# Fitting an antibody to a bacterial metal-binding protein

The site on this metal-binding protein from Gammaproteobacteria poses a problem of mixed chemistry. Across a helix, several strands and their loops, hydrophobic side chains lie among serines, histidines and charges of both signs. An antibody Fv has to cover the greasy parts while compensating any polar group it takes out of water.

The target sequence is: MTSIKKYVLAGFLMTFLMVTGCTSEEKAESERDSNSTPKLLTSSSYNLYKSESCGCCEEWMEYMSDKGYHALIHHPKNLTAVKSSLGIDSEYQSCHTAVFENGYVMEGHVPAKFVTQFMNNPPDGALGLAVPGMPVGSPGMEMEGRFKPYNIYLLKKDGSTEVYASVESADQQ

The starting heavy and light variable domains are: VH: QVQLQESGPGLVKPSQTLSLTCSFSGFSSSARTLNFGWIRQPSGKGLEWLAHIYERDYKVYNPSLKSRLTISKDTSKNQVSLKITSVTAADTAVYFCAHINKALMSLDFWGQGTLVTVSS VL: DIQMTQSTSSLSASVGDRVTITCRASQSISNALNWYQQKPGKAVKLLIYYASRLQSGVPSRFSGSGSGTDYTLTISSLQQEDFATYFCQQNYDGLSTFGQGTKLEIK

This is the structural model for those sequences.
């Protein structure tokens, strides 16, 4: 490797340019074309339903953007009706609702780590995940020196729920 | 192969109840999780939304018609039904059922429609 | 109630033309707007959702734009199969309200 570099840099091996790099570039172009799986990445785009004045919703949205999830924002006239039409029971509701193009729902301040984990292996019959309310220290709800442990719930299409994960500290997020 | 097929009486007399059924098949999801709407179109007119039914039996009606409309879903028969009471000639239309895609908040599959005429 | 107005009921155009169909809401609907295509004897087809997103399987010559109260559907180069009636539909308030439709006819 090093010896070949020295010869090529000395202009001794123009075959370095003959390196089927053109072939590799063809494969790279082919892979880039086949890497246009934005349909799988449509799961990284979501529709965010929130009130116009919700600041913590915007903080969560910005946090998710830093993690590669990009929102289209909606300010519905009746946010509760949107949640009802999505099958989200009032007990599990939060300040915002994210609906991904693959149909899964993320209700409230769900950490991106668990969004990604869920999307990679959705449980059978899943509607999505929920963090009810606005737990202090959850993403978008950071408060200096404060953290309230909380559960992330799996919502199922039949209306049943279970604990998906328990978050005891910020480093678990 | 998603299919939506409306069926109805064809002809209904004024003041009677109009009953419509939409049979659905070919969805990969269970009938319980599927969401549907009813839309009508009078001859030469635009589309008028009537009702939606969502999973877990959440229902939304066109407010101008709400007192006359009943939407229901029978998951055991793979059917969605609409009833319209006290019909008049103004209810003469082609009636469509459509599937609601909740991620798109849109009607992504429609039936071909069934004509209902209200006439004495 | 939110009203949706398609001010042009009928539009004549030739194959290859760029066509724009407009839809106006009686109040801001925050991009909660869909576009549909209806042809005689065919099932109605979803084209555009959330004002600007293209439904799977819809040709890229269709595009949607707009915000607030004013929305447009554009066909960049009209094809023979695009002669149809086009409806906008809002879902901002949890209801579903259609425009009157715009019939696109061959010139």
């Amino acid at each position: 490797m090093t010896s070949i570099k020295k010869y090529v840099l000395a202009g001794f091996l123009m075959t370095f340019l003959m390196v089927t790099g053109c072939t590799s570039e063809e494969k790279a172009e082919s892979e880039r074309d086949s890497n246009s799986t934005p349909k799988l990445l449509t799961s990284s785009s979501y529709n965010l339903y929130k009130s116009e004045s919700c600041g913590c919703c915007e903080e969560w949205m910005e946090y998710m953007s830093d993690k590669g999830y990009h929102a289209l924002i909606h300010h519905p006239k009746n946010l509760t009706a949107v949640k009802s039409s999505l099958g989200i029971d009032s007990e599990y509701q939060s300040c915002h609702t994210a609906v991904f193009e693959n149909g899964y729902v993320m209700e409230g301040h769900v950490p991106a780590k668990f969004v990604t984990q869920f999307m990679n292996n959705p449980p059978d019959g899943a509607l999505g995940l929920a963090v009810p309310g606005m737990p202090v220290g959850s993403p978008g709800m950071e408060m200096e020196g404060r953290f309230k442990p909380y559960n992330i719930y799996l919502l199922k299409k039949d209306g049943s729920t279970e604990v998906y994960a328990s978050v005891e500290s910020a480093d678990q997020q | 192969q998603v299919q939506l097929q409306e069926s109805g009486p064809g002809l209904v007399k004024p003041s009677q109840t109009l009953s419509l059924t939409c049979s659905f098949s070919g969805f990969s999801s269970s009938a319980r999780t599927l969401n549907f709407g009813w839309i009508r179109q009078p001859s030469g007119k635009g589309l008028e939304w009537l009702a939606h039914i969502y999973e877990r039996d959440y229902k939304v009606y066109n407010p101008s018609l709400k007192s006359r409309l009943t939407i229901s879903k029978d998951t055991s028969k793979n059917q969605v039904s609409l009833k319209i009471t006290s019909v008049t000639a103004a209810d003469t239309a082609v009636y469509f059922c459509a599937h609601i895609n909740k991620a798109l908040m849109s009607l992504d599959f429609w039936g071909q429609g069934t004509l209902v005429t209200v006439s004495s | 109630d939110i009203q949706m107005t398609q001010s042009t009921s009928s539009l004549s155009a030739s194959v290859g033309d760029r066509v724009t169909i407009t839809c106006r809401a009686s109040q801001s609907i925050s991009n909660a707007l869909n576009w549909y295509q209806q042809k005689p004897g065919k099932a109605v087809k979803l084209l555009i959702y959330y004002a600007s997103r293209l439904q799977s399987g819809v040709p890229s010559r269709f595009s949607g734009s707009g915000s607030g109260t004013d929305y447009t559907l554009t066909i960049s180069s009209l094809q023979q199969e695009d002669f149809a009636t086009y409806f906008c539909q809002q879902n901002y308030d949890g209801l579903s309200t259609f425009g009157q439709g715009t019939k696109l006819e061959i010139k």

All structures here are computed, as is every verdict on whether a change strengthens, weakens or preserves binding; nothing is measured. Residues are numbered sequentially along each chain, not by an antibody scheme. Each candidate is compared with the parent sequence, meaning the best design up to that point.

## 1. Heavy Y58W

Heavy Y58W appears to impair predicted binding severely. In the parent sequence, this CDR-H2 tyrosine rests against Ser84 and Ser85 on the target's helix. The tryptophan candidate gives no reliable model of the complex, so its contacts cannot be read. Small serines leave a ring close to the helix backbone, where there may be little room for an indole.

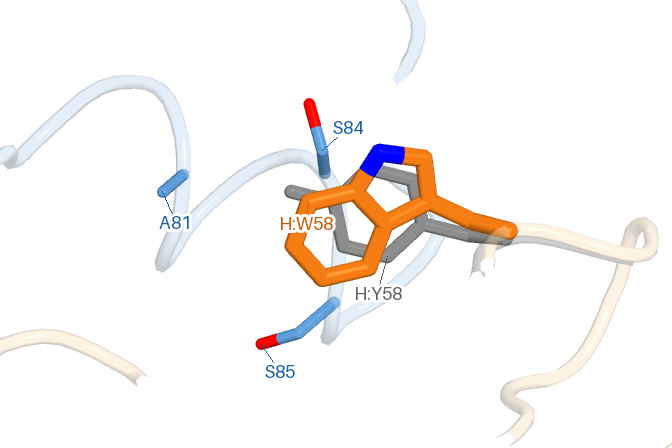
Heavy Y58W is overlaid on the parent pose near target Ala81, Ser84 and Ser85, with the old side chain gray, the new one orange and target residues blue. In every panel, a dashed line is a polar contact in that particular model; a bond that most other predictions lack is treated as absent in the text.

## 2. Light Y92A

Basically, light Y92A pushes predicted binding far downward. Tyr92 in CDR-L3 lies along the target's His75, Pro76 and Lys77, and makes a main-chain hydrogen bond with the backbone of that lysine. Alanine could in principle keep the bond, yet the candidate cannot be placed with confidence. Probably the ring's packing is what holds the two loops together.

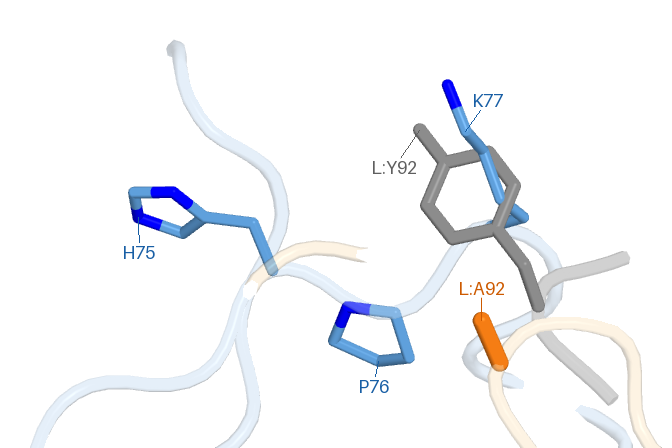
Light Y92A is shown with target His75, Pro76 and Lys77.

## 3. Heavy Y58G

If heavy Y58G is made, binding is expected to be much poorer. Glycine removes the ring that covers target Ser84 and Ser85 and adds backbone flexibility, and no convincing pose remains. Since both a larger residue and a minimal one fare badly, I infer that this spot needs something close to tyrosine in size and shape.

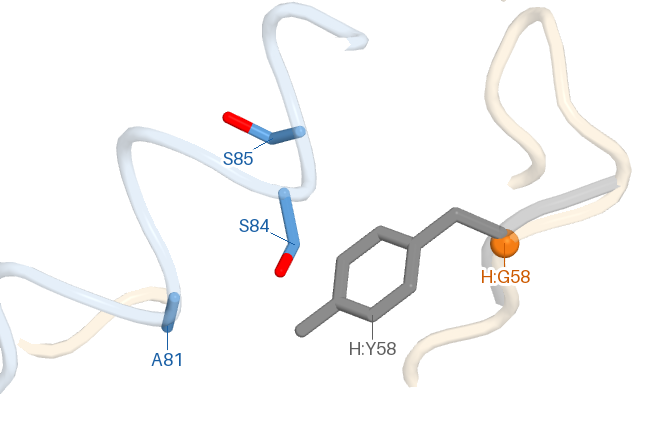
Heavy Y58G is overlaid on the parent pose beside target Ala81, Ser84 and Ser85.

## 4. Light R53S

Light R53S appears to weaken modelled binding greatly. Arg53 in CDR-L2 leans on target Leu72, a reminder that arginine offers a long packing surface as well as a charge. Serine is presumably too short to reach that strand, although the resulting complex is too uncertain to confirm this.

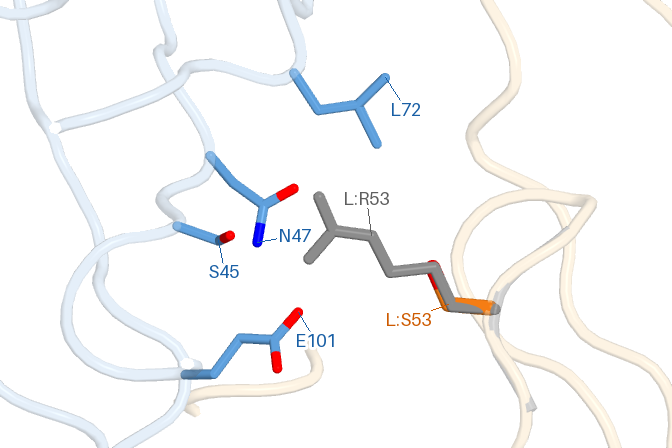
Light R53S is overlaid on the parent pose with target Ser45, Asn47, Leu72 and Glu101.

## 5. Heavy R56L

Heavy R56L sends predicted binding sharply downward. Arg56 in CDR-H2 forms a salt bridge with target Asp89 and sits against Gly159, linking two target loops. With leucine, the antibody finds no dependable position. The likely cost is the ion pair, since a hydrocarbon side chain has nothing to offer a carboxylate.

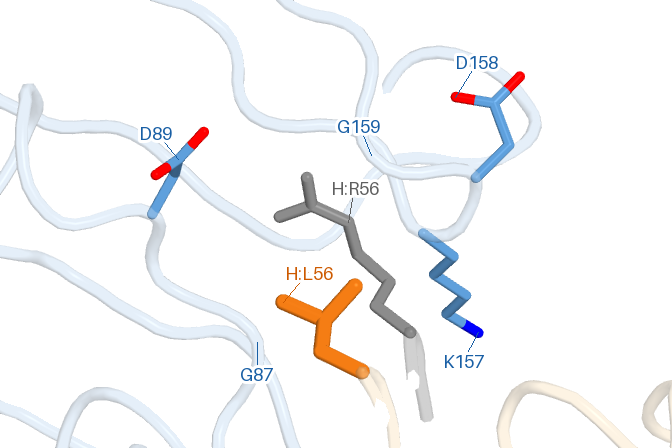
Heavy R56L is shown among target Gly87, Asp89, Lys157, Asp158 and Gly159.

## 6. Light D93Y

With light D93Y, binding is predicted to be far poorer. Asp93 in CDR-L3 touches target Lys77, while the tyrosine candidate has no trustworthy pose. The parent model shows no salt bridge here, but a small acid beside a lysine is electrostatically reasonable. Tyrosine may lose that attraction, crowd the loop, or both.

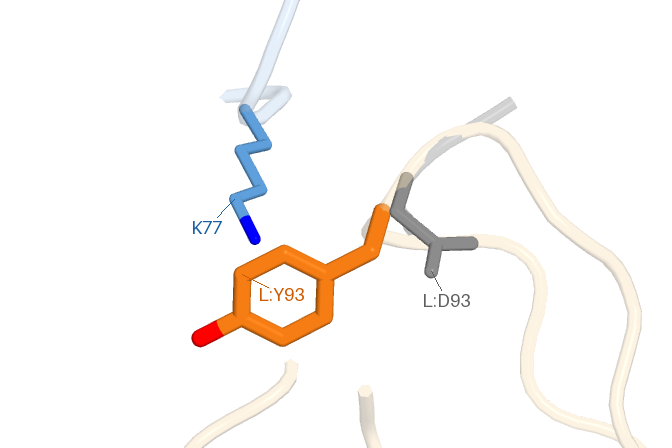
Light D93Y is overlaid on the parent pose next to target Lys77.

## 7. Heavy R56Y

Heavy R56Y appears to damage computed binding badly, and leaves the docking unresolved. Tyrosine is large and can donate a hydrogen bond, but it cannot replace the salt bridge to target Asp89. Taken with leucine, this suggests that the position depends on arginine's charge and reach more than on bulk. The parent sequence is still the starting one.

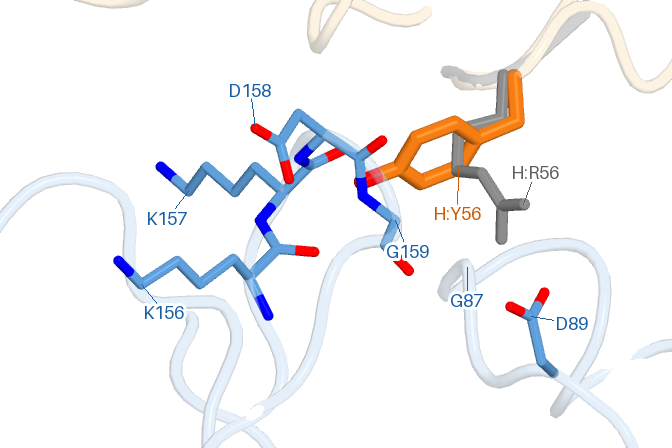
Heavy R56Y is overlaid on the parent pose near target Gly87, Asp89 and Lys156 through Gly159.

## 8. Heavy E55L

Basically, heavy E55L pushes predicted binding far upward. Glu55 in CDR-H2 only grazes target Leu86, Leu127 and Lys157, whereas leucine settles against Lys157. The pose shifts, and neighbouring heavy Arg56 gains a contact with target Asp158.

My reading is that glutamate fits awkwardly here, and that a shorter, branched side chain lets the loop seat better. This comparison alone cannot separate shape from charge. E55L joins the parent sequence.

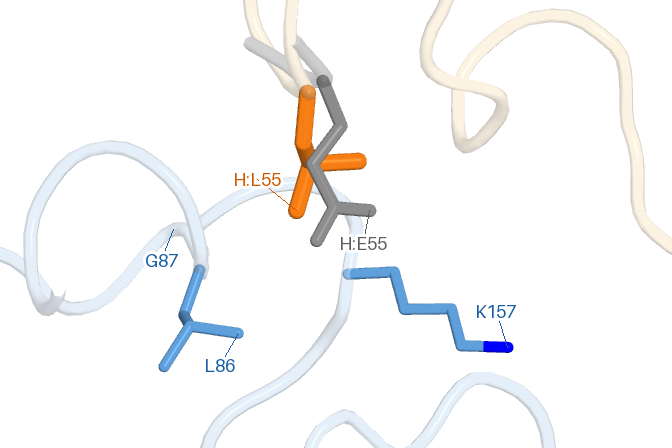
Heavy E55L is shown with target Leu86, Gly87 and Lys157, the earlier antibody overlaid on the candidate's pose.

## 9. Light S30L and light Y50F

If light S30L and light Y50F are made together, binding is expected to be much poorer. Ser30 in CDR-L1 just brushes target His75. Tyr50 in CDR-L2 is more involved, lying against target Asn47, Leu72 and His74 and hydrogen-bonding to Tyr49.

Phenylalanine lacks the hydroxyl, and leucine adds bulk near the histidine. Either could be responsible, and with no credible pose or single-change comparison I cannot divide the blame. Neither change is kept.

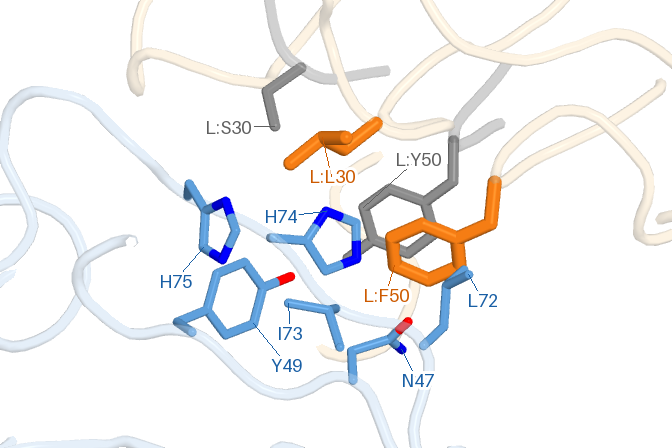
Light S30L and Y50F are shown with target Asn47, Tyr49 and Leu72 through His75.

## 10. Heavy F27E

Heavy F27E appears to improve predicted binding. Neither phenylalanine nor glutamate at this CDR-H1 position makes a persistent contact with the target, so the contacts do not explain the gain. The pose does move, which could reflect an indirect effect on loop conformation. F27E is carried forward alongside E55L.

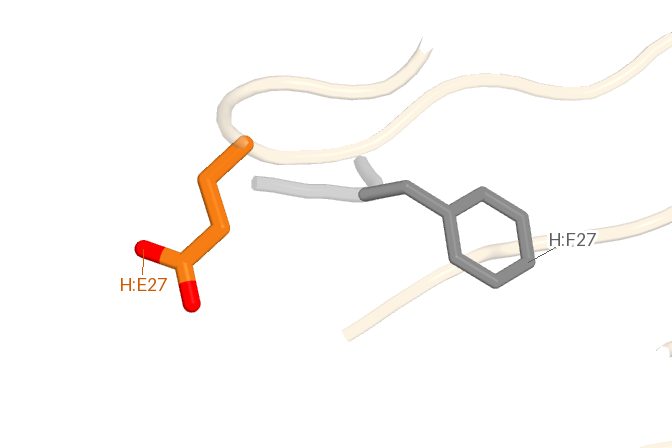
Heavy F27E is shown with the earlier antibody overlaid on the candidate's pose and no target residue near enough to draw.

## 11. Heavy T33P

Heavy T33P drives modelled binding steeply downward. Thr33 in CDR-H1 rests on target Lys157, and the proline candidate has no well-defined binding mode. Proline removes a hydroxyl and a backbone NH while restricting the main chain, so it may disturb both the contact and the surrounding loop. The parent sequence is unchanged.

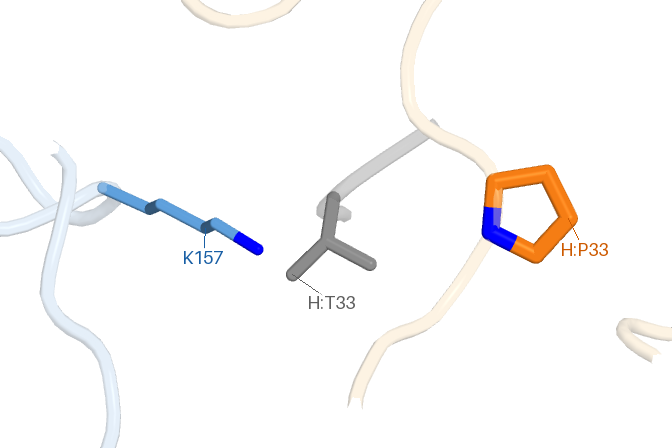
Heavy T33P is overlaid on the parent pose beside target Lys157.

## 12. Heavy Y54R

With heavy Y54R, binding is predicted to be far weaker. Tyr54 in CDR-H2 covers target Ser85, on the same helix that heavy Tyr58 meets. Arginine yields no pose worth interpreting. A flexible cation is plausibly a poor substitute for a rigid ring on this uncharged patch, particularly with heavy Arg56 close by.

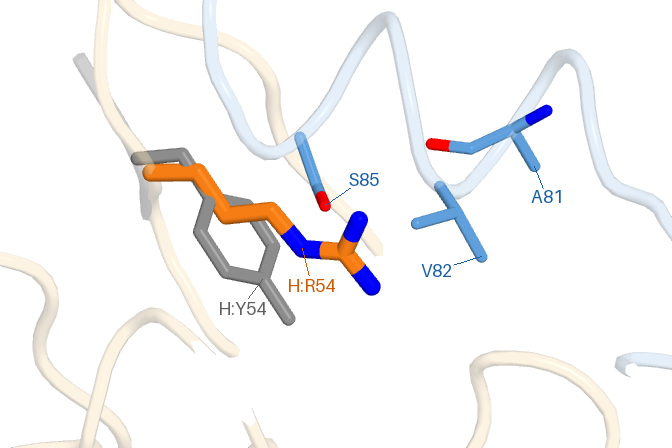
Heavy Y54R is overlaid on the parent pose near target Ala81, Val82 and Ser85.

## 13. Heavy T33P and light A32E

Together, heavy T33P and light A32E appear to improve predicted binding. Light Ala32 in CDR-L1 has no lasting contact, but glutamate reaches target His74, packing against it and forming a hydrogen bond. A carboxylate is a natural partner for an imidazole NH.

Heavy Pro33 gives up threonine's contact with target Lys157, and heavy Leu34 takes it over. Heavy Ser29 gains a hydrogen bond to the backbone of target Glu101 and touches Asn102. In exchange, heavy Ala103 loses its packing against target Glu101, and heavy Met105 leaves target Tyr49.

Because T33P alone does badly in the same parent sequence, A32E accounts for the rescue. Whether proline helps once the glutamate is present is unknown, as A32E is not tested alone. Both changes are carried forward.

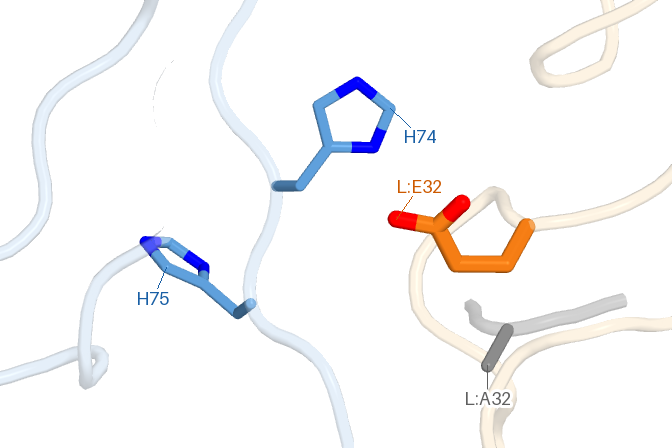
Light A32E is shown with target His74 and His75.

## 14. Heavy L55D

Basically, heavy L55D leaves predicted binding about where it is. Leu55 now lies against target Leu127 and Lys157, whereas aspartate only skims Ser85, Leu86, Gly87 and Leu127. Heavy Arg56 gains packing against target Lys157, but loses its hydrogen bond to that residue's backbone and its contact with Asp158.

An acid therefore does about as well as leucine, which argues against charge removal or hydrophobic burial as the main benefit of E55L. Aspartate and leucine share a branch point and are both shorter than glutamate, so shape is the likelier explanation, though other positions have changed in between. Leucine stays.

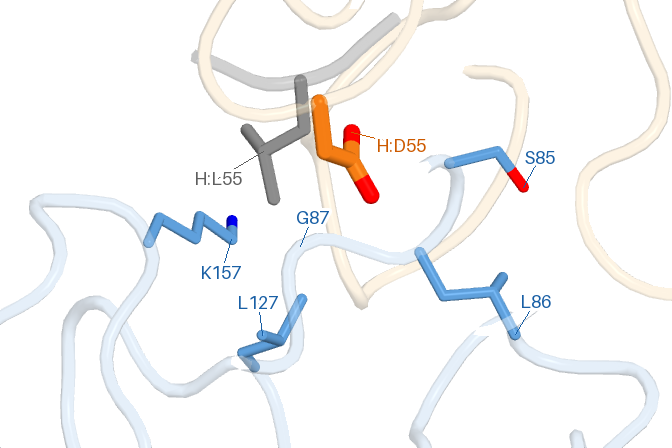
Heavy L55D is shown among target Ser85, Leu86, Gly87, Leu127 and Lys157.

## What the target asks of a binder

The best design is candidate 13, which carries heavy F27E, T33P and E55L with light A32E. It has a confidently modelled interface and is predicted to bind far better than the starting antibody.

Its sequence is: VH: QVQLQESGPGLVKPSQTLSLTCSFSGESSSARPLNFGWIRQPSGKGLEWLAHIYLRDYKVYNPSLKSRLTISKDTSKNQVSLKITSVTAADTAVYFCAHINKALMSLDFWGQGTLVTVSS VL: DIQMTQSTSSLSASVGDRVTITCRASQSISNELNWYQQKPGKAVKLLIYYASRLQSGVPSRFSGSGSGTDYTLTISSLQQEDFATYFCQQNYDGLSTFGQGTKLEIK

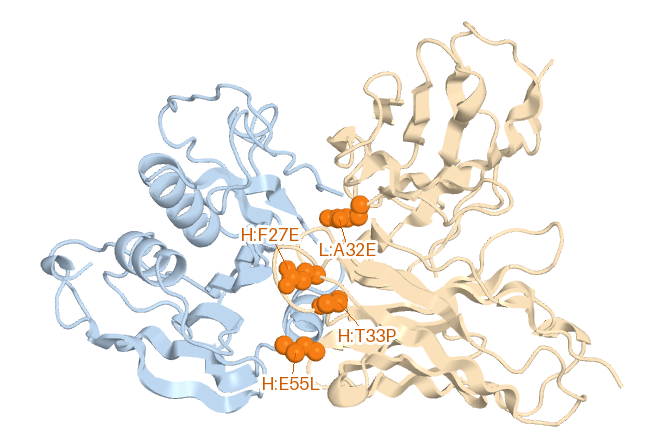
The final complex shows the target in pale blue, the antibody in pale orange and the side chains that differ from the start as orange spheres.

On the heavy chain, the predictions favor tyrosines at 54 and 58 against the target's helix around Ser85, and arginine at 56 to pair with target Asp89. Heavy 55 seems to suit a compact, branched residue, either leucine or aspartate. Glutamate is preferred to phenylalanine at heavy 27, for reasons the contacts leave open. In CDR-H3, Lys102 and Met105 cover target Leu86, and the backbone of heavy Ala103 hydrogen-bonds to target Asn47 and Tyr49, but no candidate tests alternatives there.

On the light chain, they favor glutamate at 32 for target His74, at least alongside heavy Pro33, and tyrosine at 92 with aspartate at 93 along the target's Lys77 loop. Light Tyr50 is worth keeping for its packing on target Leu72 and His74 and its final hydrogen bond to the Ile73 backbone. Light Arg53 matters in the starting antibody, although it is not among the final contacts.

The predictions argue against trimming or replacing the interface tyrosines, removing the charges that face target Asp89 and Lys77, and introducing heavy Pro33 without light Glu32.